# Nanobody mutations against a bacterial PIN-family toxin

The target is a putative toxin component of a bacterial toxin-antitoxin system, from the PIN family.

Target sequence: MKIVLDSNIIIAAFSTRGMCSAVFELSVEKYEVLISTQILGEVTKNLEKKFKMPDRNIRQIVDYLKEFCILSEYTRIPESVSRDKDDDGIISLAYHNAAKFIVTGDKDLLMIKKYKAVQIVTPREFWETAKKDKSL

Starting nanobody, numbered sequentially: EVQLVESGGGLVQAGGSLRLSCAASGFTVFMNPMTWYRQAPGKEREWVAAIQFLSDPKYADSVKGRFTISRDNSKNTVYLQMNSLKPEDTAVYYCNVDYPEPDGGSVDYWGQGTQVTVSS

Folding the sequences together gives this model.
């Protein structure tokens, strides 16, 4: 199963210990996590500027993401479905590559709920869905 | 499900070397602090070495310069390379993770342990 983690989910996963880190770890273990150069750029920028993370540490994170996620390209969708152009890029990545979920905390994305077969969910909703998928 | 499986223990003469492995599942060794402990007969479990997220490894004074902790993300495995072994290193070696649960708690997970015996 293919999924997209929004840049802020990835940033949170590597900056704090909590739901986002648990979701990220589950995702790379059990699913195909799609990333783009835009996502990598946003992660790098925020870790450097907002969290003042040393370049060596950011490089280790980026190398990990490139190894355990699938760097993918996409064609932009023809509709403008979000108020933010960057959010349309995330939807385009997911749709073009047949991802089932976009995991995000962004209210603008969450208000869309679904684009075609792509479902837009919170980290907690995704975690609960993944736990039910095991039914054990 | 979080699991830790140690291997690589055995009998070795003093001055010898062993490499212990801790294969992890249910979490990534990249993002989680991983610790080796040991317990000799009749003693309390003691901290040996730790590898943390993006930080340099740390070692107990008794093993500094002889032991090296490392990880291999592709195998999701942590290693303890033990050189210049002494009879005092004889113990059961355990790997451990303090894994945060999404509900806000944390749980210590332990492997079954692997016996290291260093003969004089």
């Amino acid at each position: 199963m293919k999924i997209v983690l929004d840049s802020n989910i990835i940033i949170a996963a590597f900056s704090t210990r909590g739901m986002c880190s648990a979701v990220f770890e589950l995702s790379v273990e059990k699913y195909e996590v799609l990333i783009s150069t835009q996502i990598l750029g946003e992660v790098t920028k925020n870790l450097e500027k907002k969290f003042k993370m040393p370049d060596r540490n950011i490089r280790q994170i980026v190398d990990y993401l490139k190894e355990f996620c699938i760097l993918s390209e996409y064609t932009r969708i023809p509709e403008s479905v979000s108020r933010d152009k960057d959010d349309d890029g995330i939807i385009s990545l997911a749709y073009h590559n047949a991802a089932k979920f976009i995991v995000t905390g962004d209210k603008d994305l969450l208000m869309i709920k679904k684009y075609k077969a792509v479902q837009i969910v919170t980290p907690r909703e995704f975690w609960e869905t993944a736990k039910k998928d095991k039914s054990l | 499900e979080v699991q830790l499986v140690e291997s690589g223990g055995g009998l070795v003469q003093a001055g010898g070397s062993l490499r212990l492995s801790c294969a992890a599942s249910g979490f990534t060794v990249f993002m989680n602090p991983m610790t080796w402990y040991r317990q000799a007969p009749g003693k309390e479990r003691e901290w040996v070495a730790a590898i943390q997220f993006l930080s340099d490894p740390k070692y107990a004074d008794s093993v500094k310069g002889r032991f090296t902790i490392s990880r291999d993300n592709s195998k999701n495995t942590v290693y303890l390379q033990m050189n210049s072994l002494k009879p005092e290193d004889t113990a059961v070696y355990y790997c451990n993770v303090d894994y945060p649960e999404p509900d806000g708690g944390s749980v210590d997970y332990w492997g079954q342990g692997t016996q290291v015996t260093v003969s004089s």

All structures and binding effects described here are predicted by computation, not measured in a laboratory.

## Round 1: threonine 28 to tyrosine

The nanobody's Thr28, in CDR1, lies against target Glu25 and hydrogen bonds to it through both backbone and side chain. Replacing it with tyrosine is computed to be strongly unfavorable. No reliable complex emerges, perhaps because the long ring cannot reproduce threonine's close polar fit.

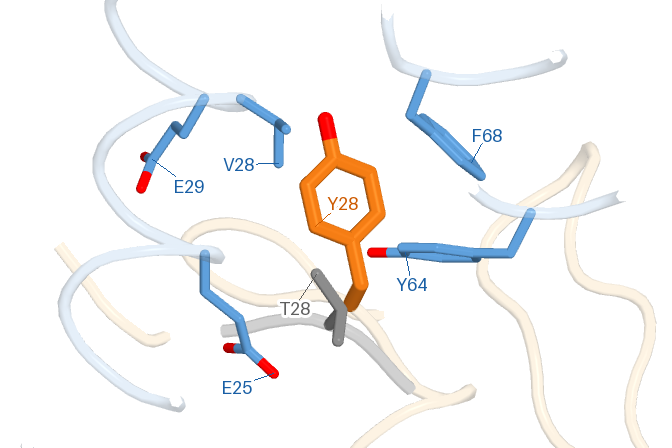
Threonine 28 to tyrosine near target Glu25, Glu29 and Tyr64, with the old side chain gray, the new one orange and target residues blue. Throughout, dashed lines are the polar contacts of just the one model drawn; the text follows the consensus of the predictions, so the two can differ.

## Round 2: phenylalanine 30 to isoleucine, methionine 31 to leucine, tyrosine 99 to phenylalanine

In CDR1, Phe30 rests on target Phe14, Ile61 and Tyr64, while Met31 touches target Ala13, Phe14, Ser21, Phe24 and Glu25. Tyr99 in CDR3 only grazes target Arg17 and Glu25. Together the mutations are computed to be highly unfavorable. The binding mode becomes uncertain; reshaping two closely packed residues may be responsible, but the three effects cannot be separated.

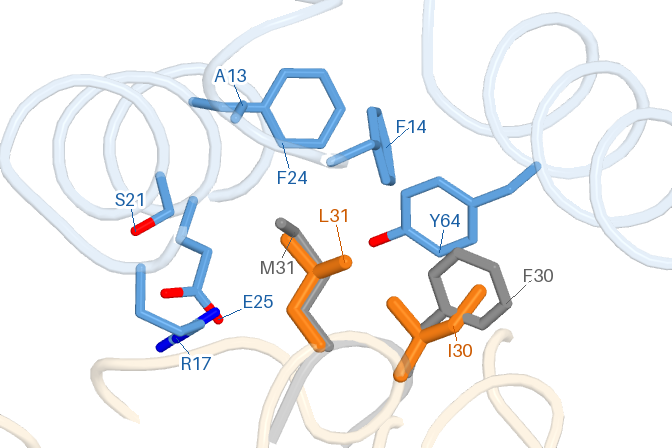
Phenylalanine 30 to isoleucine and methionine 31 to leucine, overlaid on the earlier pose near target Phe14, Phe24 and Tyr64.

## Round 3: phenylalanine 53 to valine

Phe53, in CDR2, contacts target Phe14 and Ile61. Valine here is computed to be strongly unfavorable, leaving the starting design as the running best. The variant finds no dependable placement, which suggests that, with these neighbors, the smaller side chain covers too little of the hydrophobic surface.

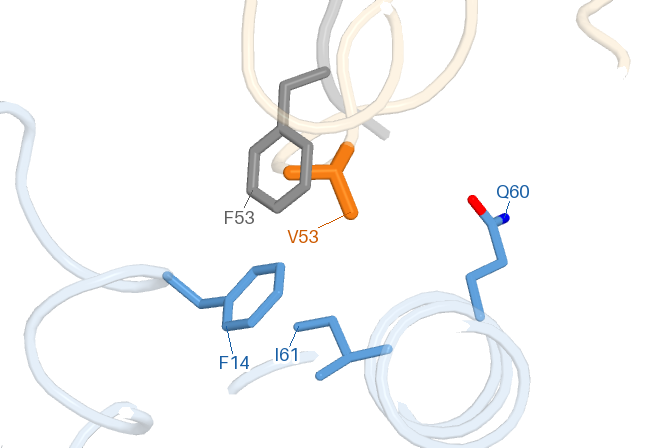
Phenylalanine 53 to valine beside target Phe14, Gln60 and Ile61.

## Round 4: phenylalanine 30 to threonine

This mutation affects only the ring that sits against target Phe14, Ile61 and Tyr64. It is computed to be very unfavorable. Again no trustworthy complex forms, and a small polar residue is plausibly a poor partner for these largely nonpolar side chains.

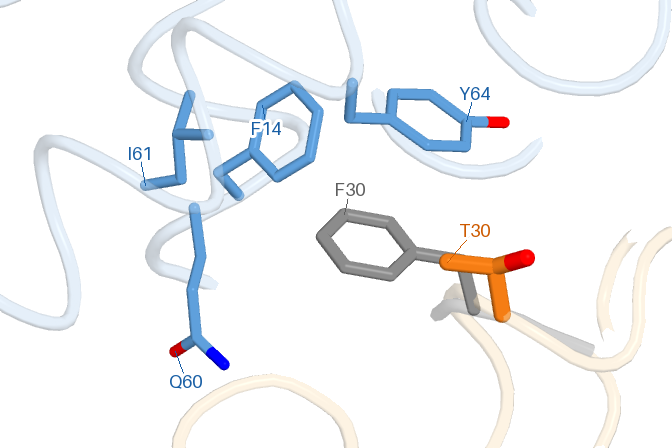
Phenylalanine 30 to threonine among target Phe14, Ile61 and Tyr64.

## Round 5: glutamine 52 to glutamate, phenylalanine 53 to valine, leucine 54 to glycine

Within CDR2, Gln52 has no lasting target contact, Phe53 meets target Phe14 and Ile61, and Leu54 lies on target Asn57, Gln60 and Ile61. The combination is computed to be favorable and becomes the running best.

Glu52 stays unengaged, Val53 keeps both partners, and the Gly54 backbone hydrogen bonds to target Asn57. Phe30 gains target Gln60, while Met31 loses target Glu25. Since valine alone fared badly, its effect evidently depends on its neighbors. Glycine may let the loop settle closer, although no variant isolates that mutation.

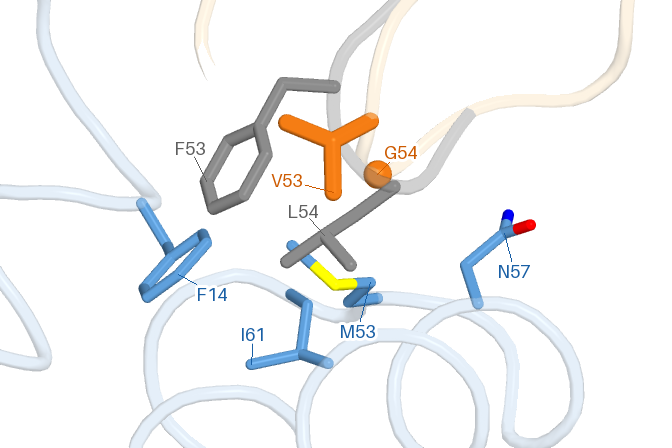
Phenylalanine 53 to valine and leucine 54 to glycine near target Phe14, Asn57 and Ile61, with the old binder overlaid on the new pose.

## Round 6: proline 33 to tyrosine

Pro33 of CDR1 leans on target Arg17. Against the running best, tyrosine is computed to be unfavorable. Despite its size, it only brushes the arginine, so proline's compact shape or backbone rigidity probably suits this position better.

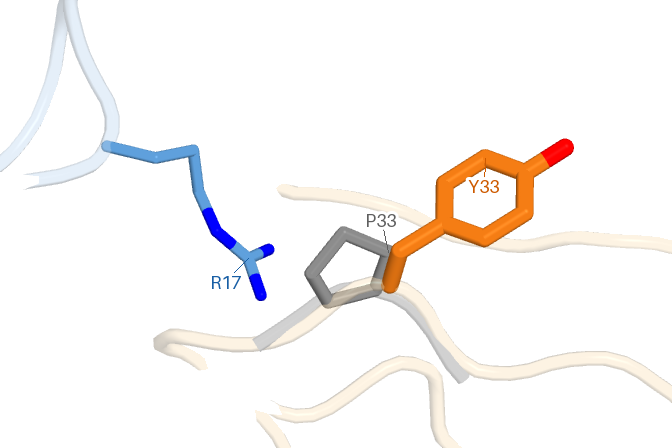
Proline 33 to tyrosine beside target Arg17.

## Round 7: glycine 54 to glutamate

Gly54 binds target Asn57 through its backbone. Introducing glutamate is computed to be strongly unfavorable. Glu54 rests on target Met53, and the bond to Asn57 passes to Val53. Framework Arg71 bonds to target Gln60 and Met31 regains target Glu25, but Thr28 loses its side-chain bond to that glutamate. The added bulk and charge appear to shift the fit.

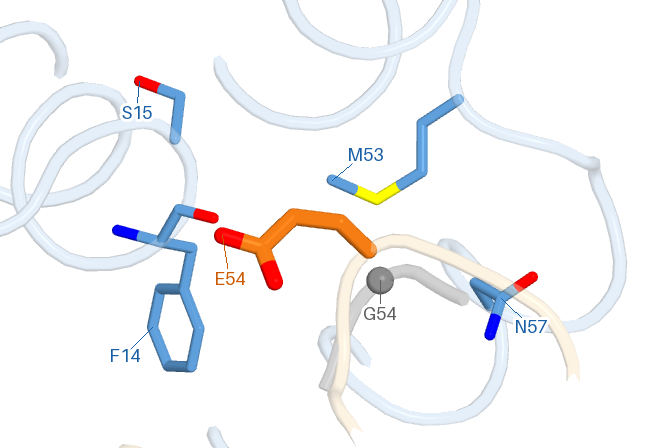
Glycine 54 to glutamate near target Phe14, Met53 and Asn57.

## Round 8: proline 100 to valine, glutamate 101 to leucine

In CDR3, Pro100 contacts target Arg17, and Glu101 has no persistent partner. This pair is computed to be strongly favorable and is carried forward in the new running best.

Val100 still touches Arg17, and Leu101 just reaches target Gly18. Nearby, Asp98 forms a salt bridge with Arg17, and Pro102 makes a backbone-to-backbone hydrogen bond with target Met19. Met31 recovers target Glu25, while the contact of Phe30 with target Gln60 and the bond from Asn32 to Arg17 disappear. The benefit probably comes from a repositioned loop, though neither mutation can be credited alone.

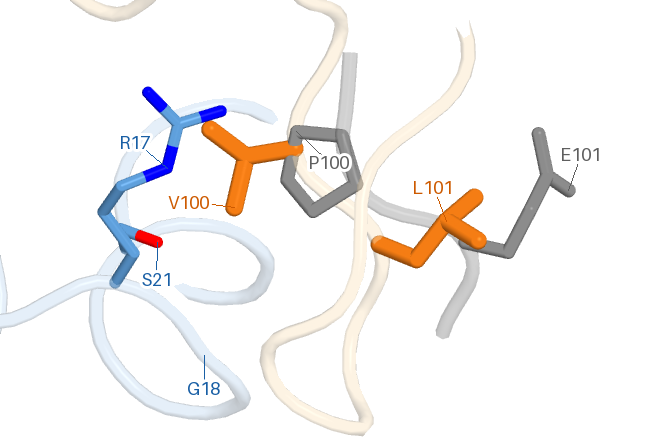
Proline 100 to valine and glutamate 101 to leucine near target Arg17, Gly18 and Ser21.

## Round 9: phenylalanine 30 to histidine

Phe30 still lies on target Phe14, Ile61 and Tyr64. Histidine in its place is computed to be highly unfavorable. The complex is no longer predicted with confidence. Considered alongside threonine, this suggests that the site needs a large nonpolar surface, which a smaller, polar ring cannot supply.

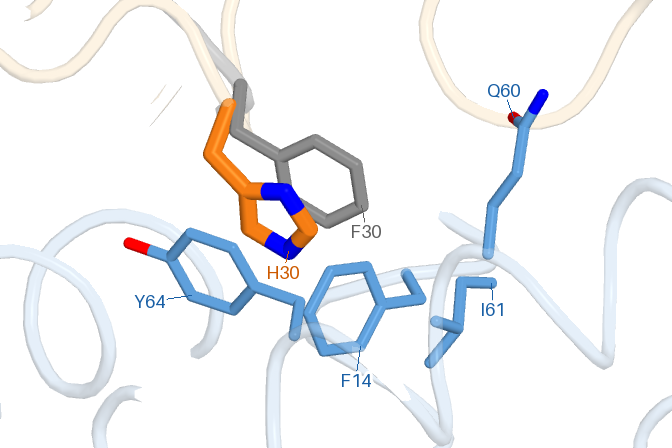
Phenylalanine 30 to histidine, overlaid on the earlier pose near target Phe14, Ile61 and Tyr64.

## Round 10: glycine 104 to arginine

Gly104 in CDR3 lightly touches target Arg17 and Gly18. Arginine is computed to be roughly neutral and is not retained. It finds no steady partner. Asp103 gains a salt bridge to target Lys131 and Phe30 regains target Gln60, but Pro102 loses its backbone bond to target Met19, so the changes may cancel.

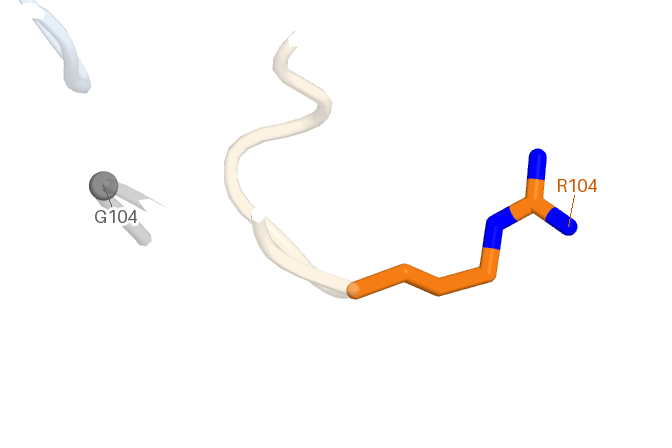
Glycine 104 to arginine, with the old binder overlaid on the new pose and no target residue close enough to draw.

## Round 11: threonine 28 to isoleucine, valine 53 to leucine

Thr28 hydrogen bonds to target Glu25, and Val53 sits on target Phe14 and Ile61. The two mutations are computed to be unfavorable together.

Ile28 keeps the backbone bond and extends to target Val28, Glu29 and Tyr64, but has no hydroxyl for Glu25. Leu53 retains valine's partners; Phe30 gains target Gln60, and Met31 loses Glu25. The missing hydroxyl would also fit the tyrosine result, whose own hydroxyl sits much farther out, but Leu53 may share the responsibility.

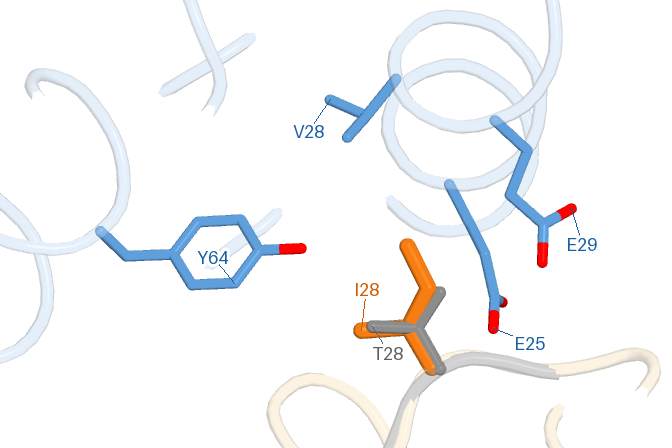
Threonine 28 to isoleucine near target Glu25, Val28, Glu29 and Tyr64.

## Round 12: methionine 31 to valine, aspartate 98 to glutamate

Met31 spans target Ala13, Phe14, Ser21, Phe24 and Glu25, and Asp98 pairs with target Arg17. This variant is computed to be unfavorable. Glu98 preserves the salt bridge and Glu52 adds another to Arg17, but Val31 no longer reaches Ala13 or Phe14. Lost hydrophobic packing is the likelier cause, although the mutations are not separated.

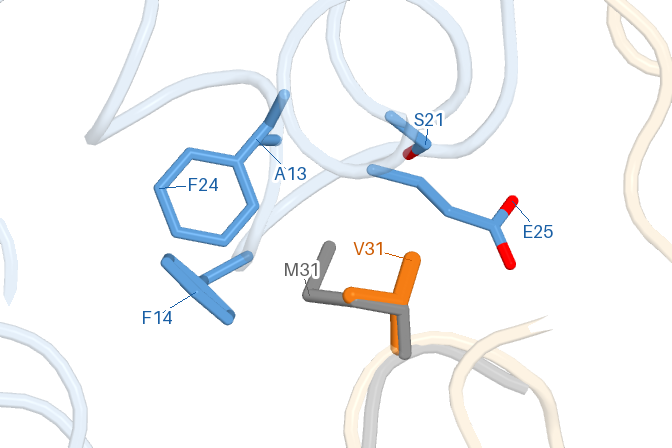
Methionine 31 to valine near target Ala13, Phe14, Ser21, Phe24 and Glu25.

## Round 13: methionine 31 to isoleucine, aspartate 56 to tyrosine

Met31 has the same broad footprint, and the nanobody's Asp56, in CDR2, forms a salt bridge with the target's Arg56. Changing both is computed to be strongly unfavorable.

Ile31 touches only target Phe14 and Phe24, and Tyr56 lies against the arginine without pairing with its charge. New contacts from Phe30 to target Gln60 and from the Ser55 backbone to target Asn57 apparently cannot compensate. Either mutation, or both, could explain the decline.

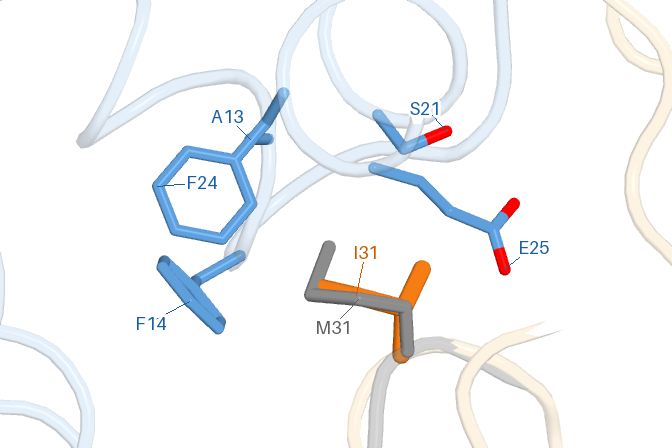
Methionine 31 to isoleucine near target Ala13, Phe14, Ser21, Phe24 and Glu25.

## Round 14: aspartate 98 to proline

Asp98 supplies a negative charge to target Arg17. Proline is computed to be unfavorable here. A backbone hydrogen bond replaces the salt bridge, Pro102 loses its hold on target Met19, and Thr28 loses its side-chain bond to target Glu25, although Phe30 gains target Gln60. Both the lost charge and a constrained loop probably contribute.

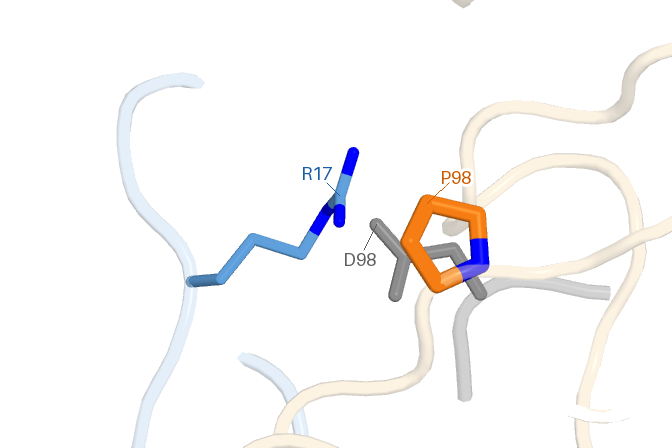
Aspartate 98 to proline beside target Arg17.

## Round 15: aspartate 108 to isoleucine

Asp108 in CDR3 makes no sustained contact with the target. Its mutation to isoleucine is computed to be favorable and joins the running best. Ile108 also stays clear of the target, so the contacts do not explain the gain.

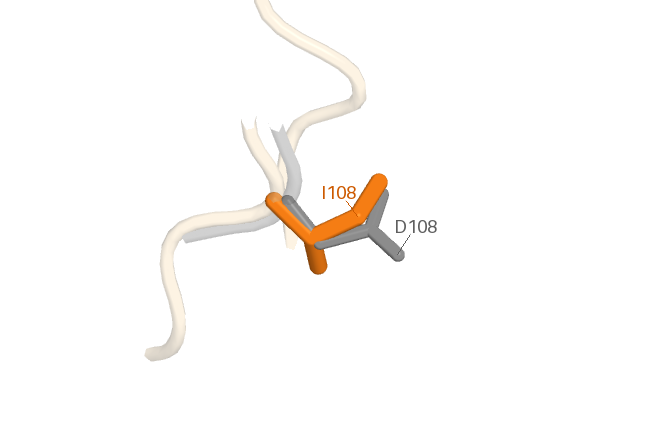
Aspartate 108 to isoleucine, with no target residue close enough to draw.

## The best design and what the target favors

The best design overall carries Glu52, Val53, Gly54, Val100, Leu101 and Ile108. It has a confidently modelled interface and is predicted to be far more favorable than the starting nanobody.

Final sequence: EVQLVESGGGLVQAGGSLRLSCAASGFTVFMNPMTWYRQAPGKEREWVAAIEVGSDPKYADSVKGRFTISRDNSKNTVYLQMNSLKPEDTAVYYCNVDYVLPDGGSVIYWGQGTQVTVSS

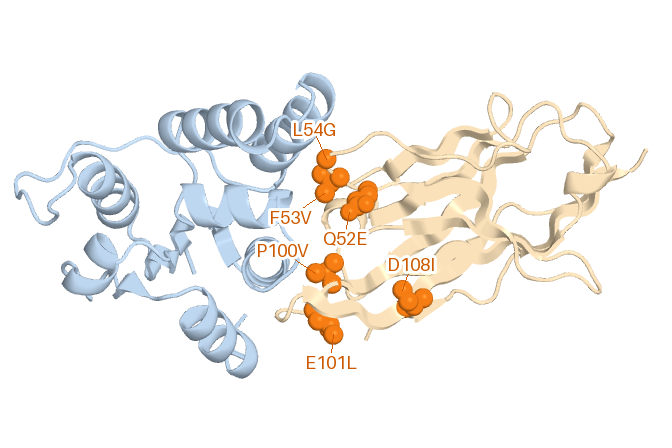
The final complex, with the target pale blue, the binder pale orange and side chains that differ from the start as orange spheres.

The predictions favor a hydrophobic center on the target's helices. Nanobody position 30 suits phenylalanine, against target Phe14, Ile61 and Tyr64. Position 31 appears to need methionine's flexible reach from target Ala13 to Phe24, although its branched replacements all came with other mutations. Valine at 53 serves when accompanied by Glu52 and Gly54.

Around this center, the predictions favor a small polar residue at 28 facing target Glu25, and acidic residues at 56 and 98 facing target Arg56 and Arg17. In CDR3, Val100 with Leu101 appears to help Pro102 meet the backbone of target Met19. They disfavor polar residues at 30, tyrosine at 28 or 33, glutamate at 54, proline at 98, and valine at 53 on its own.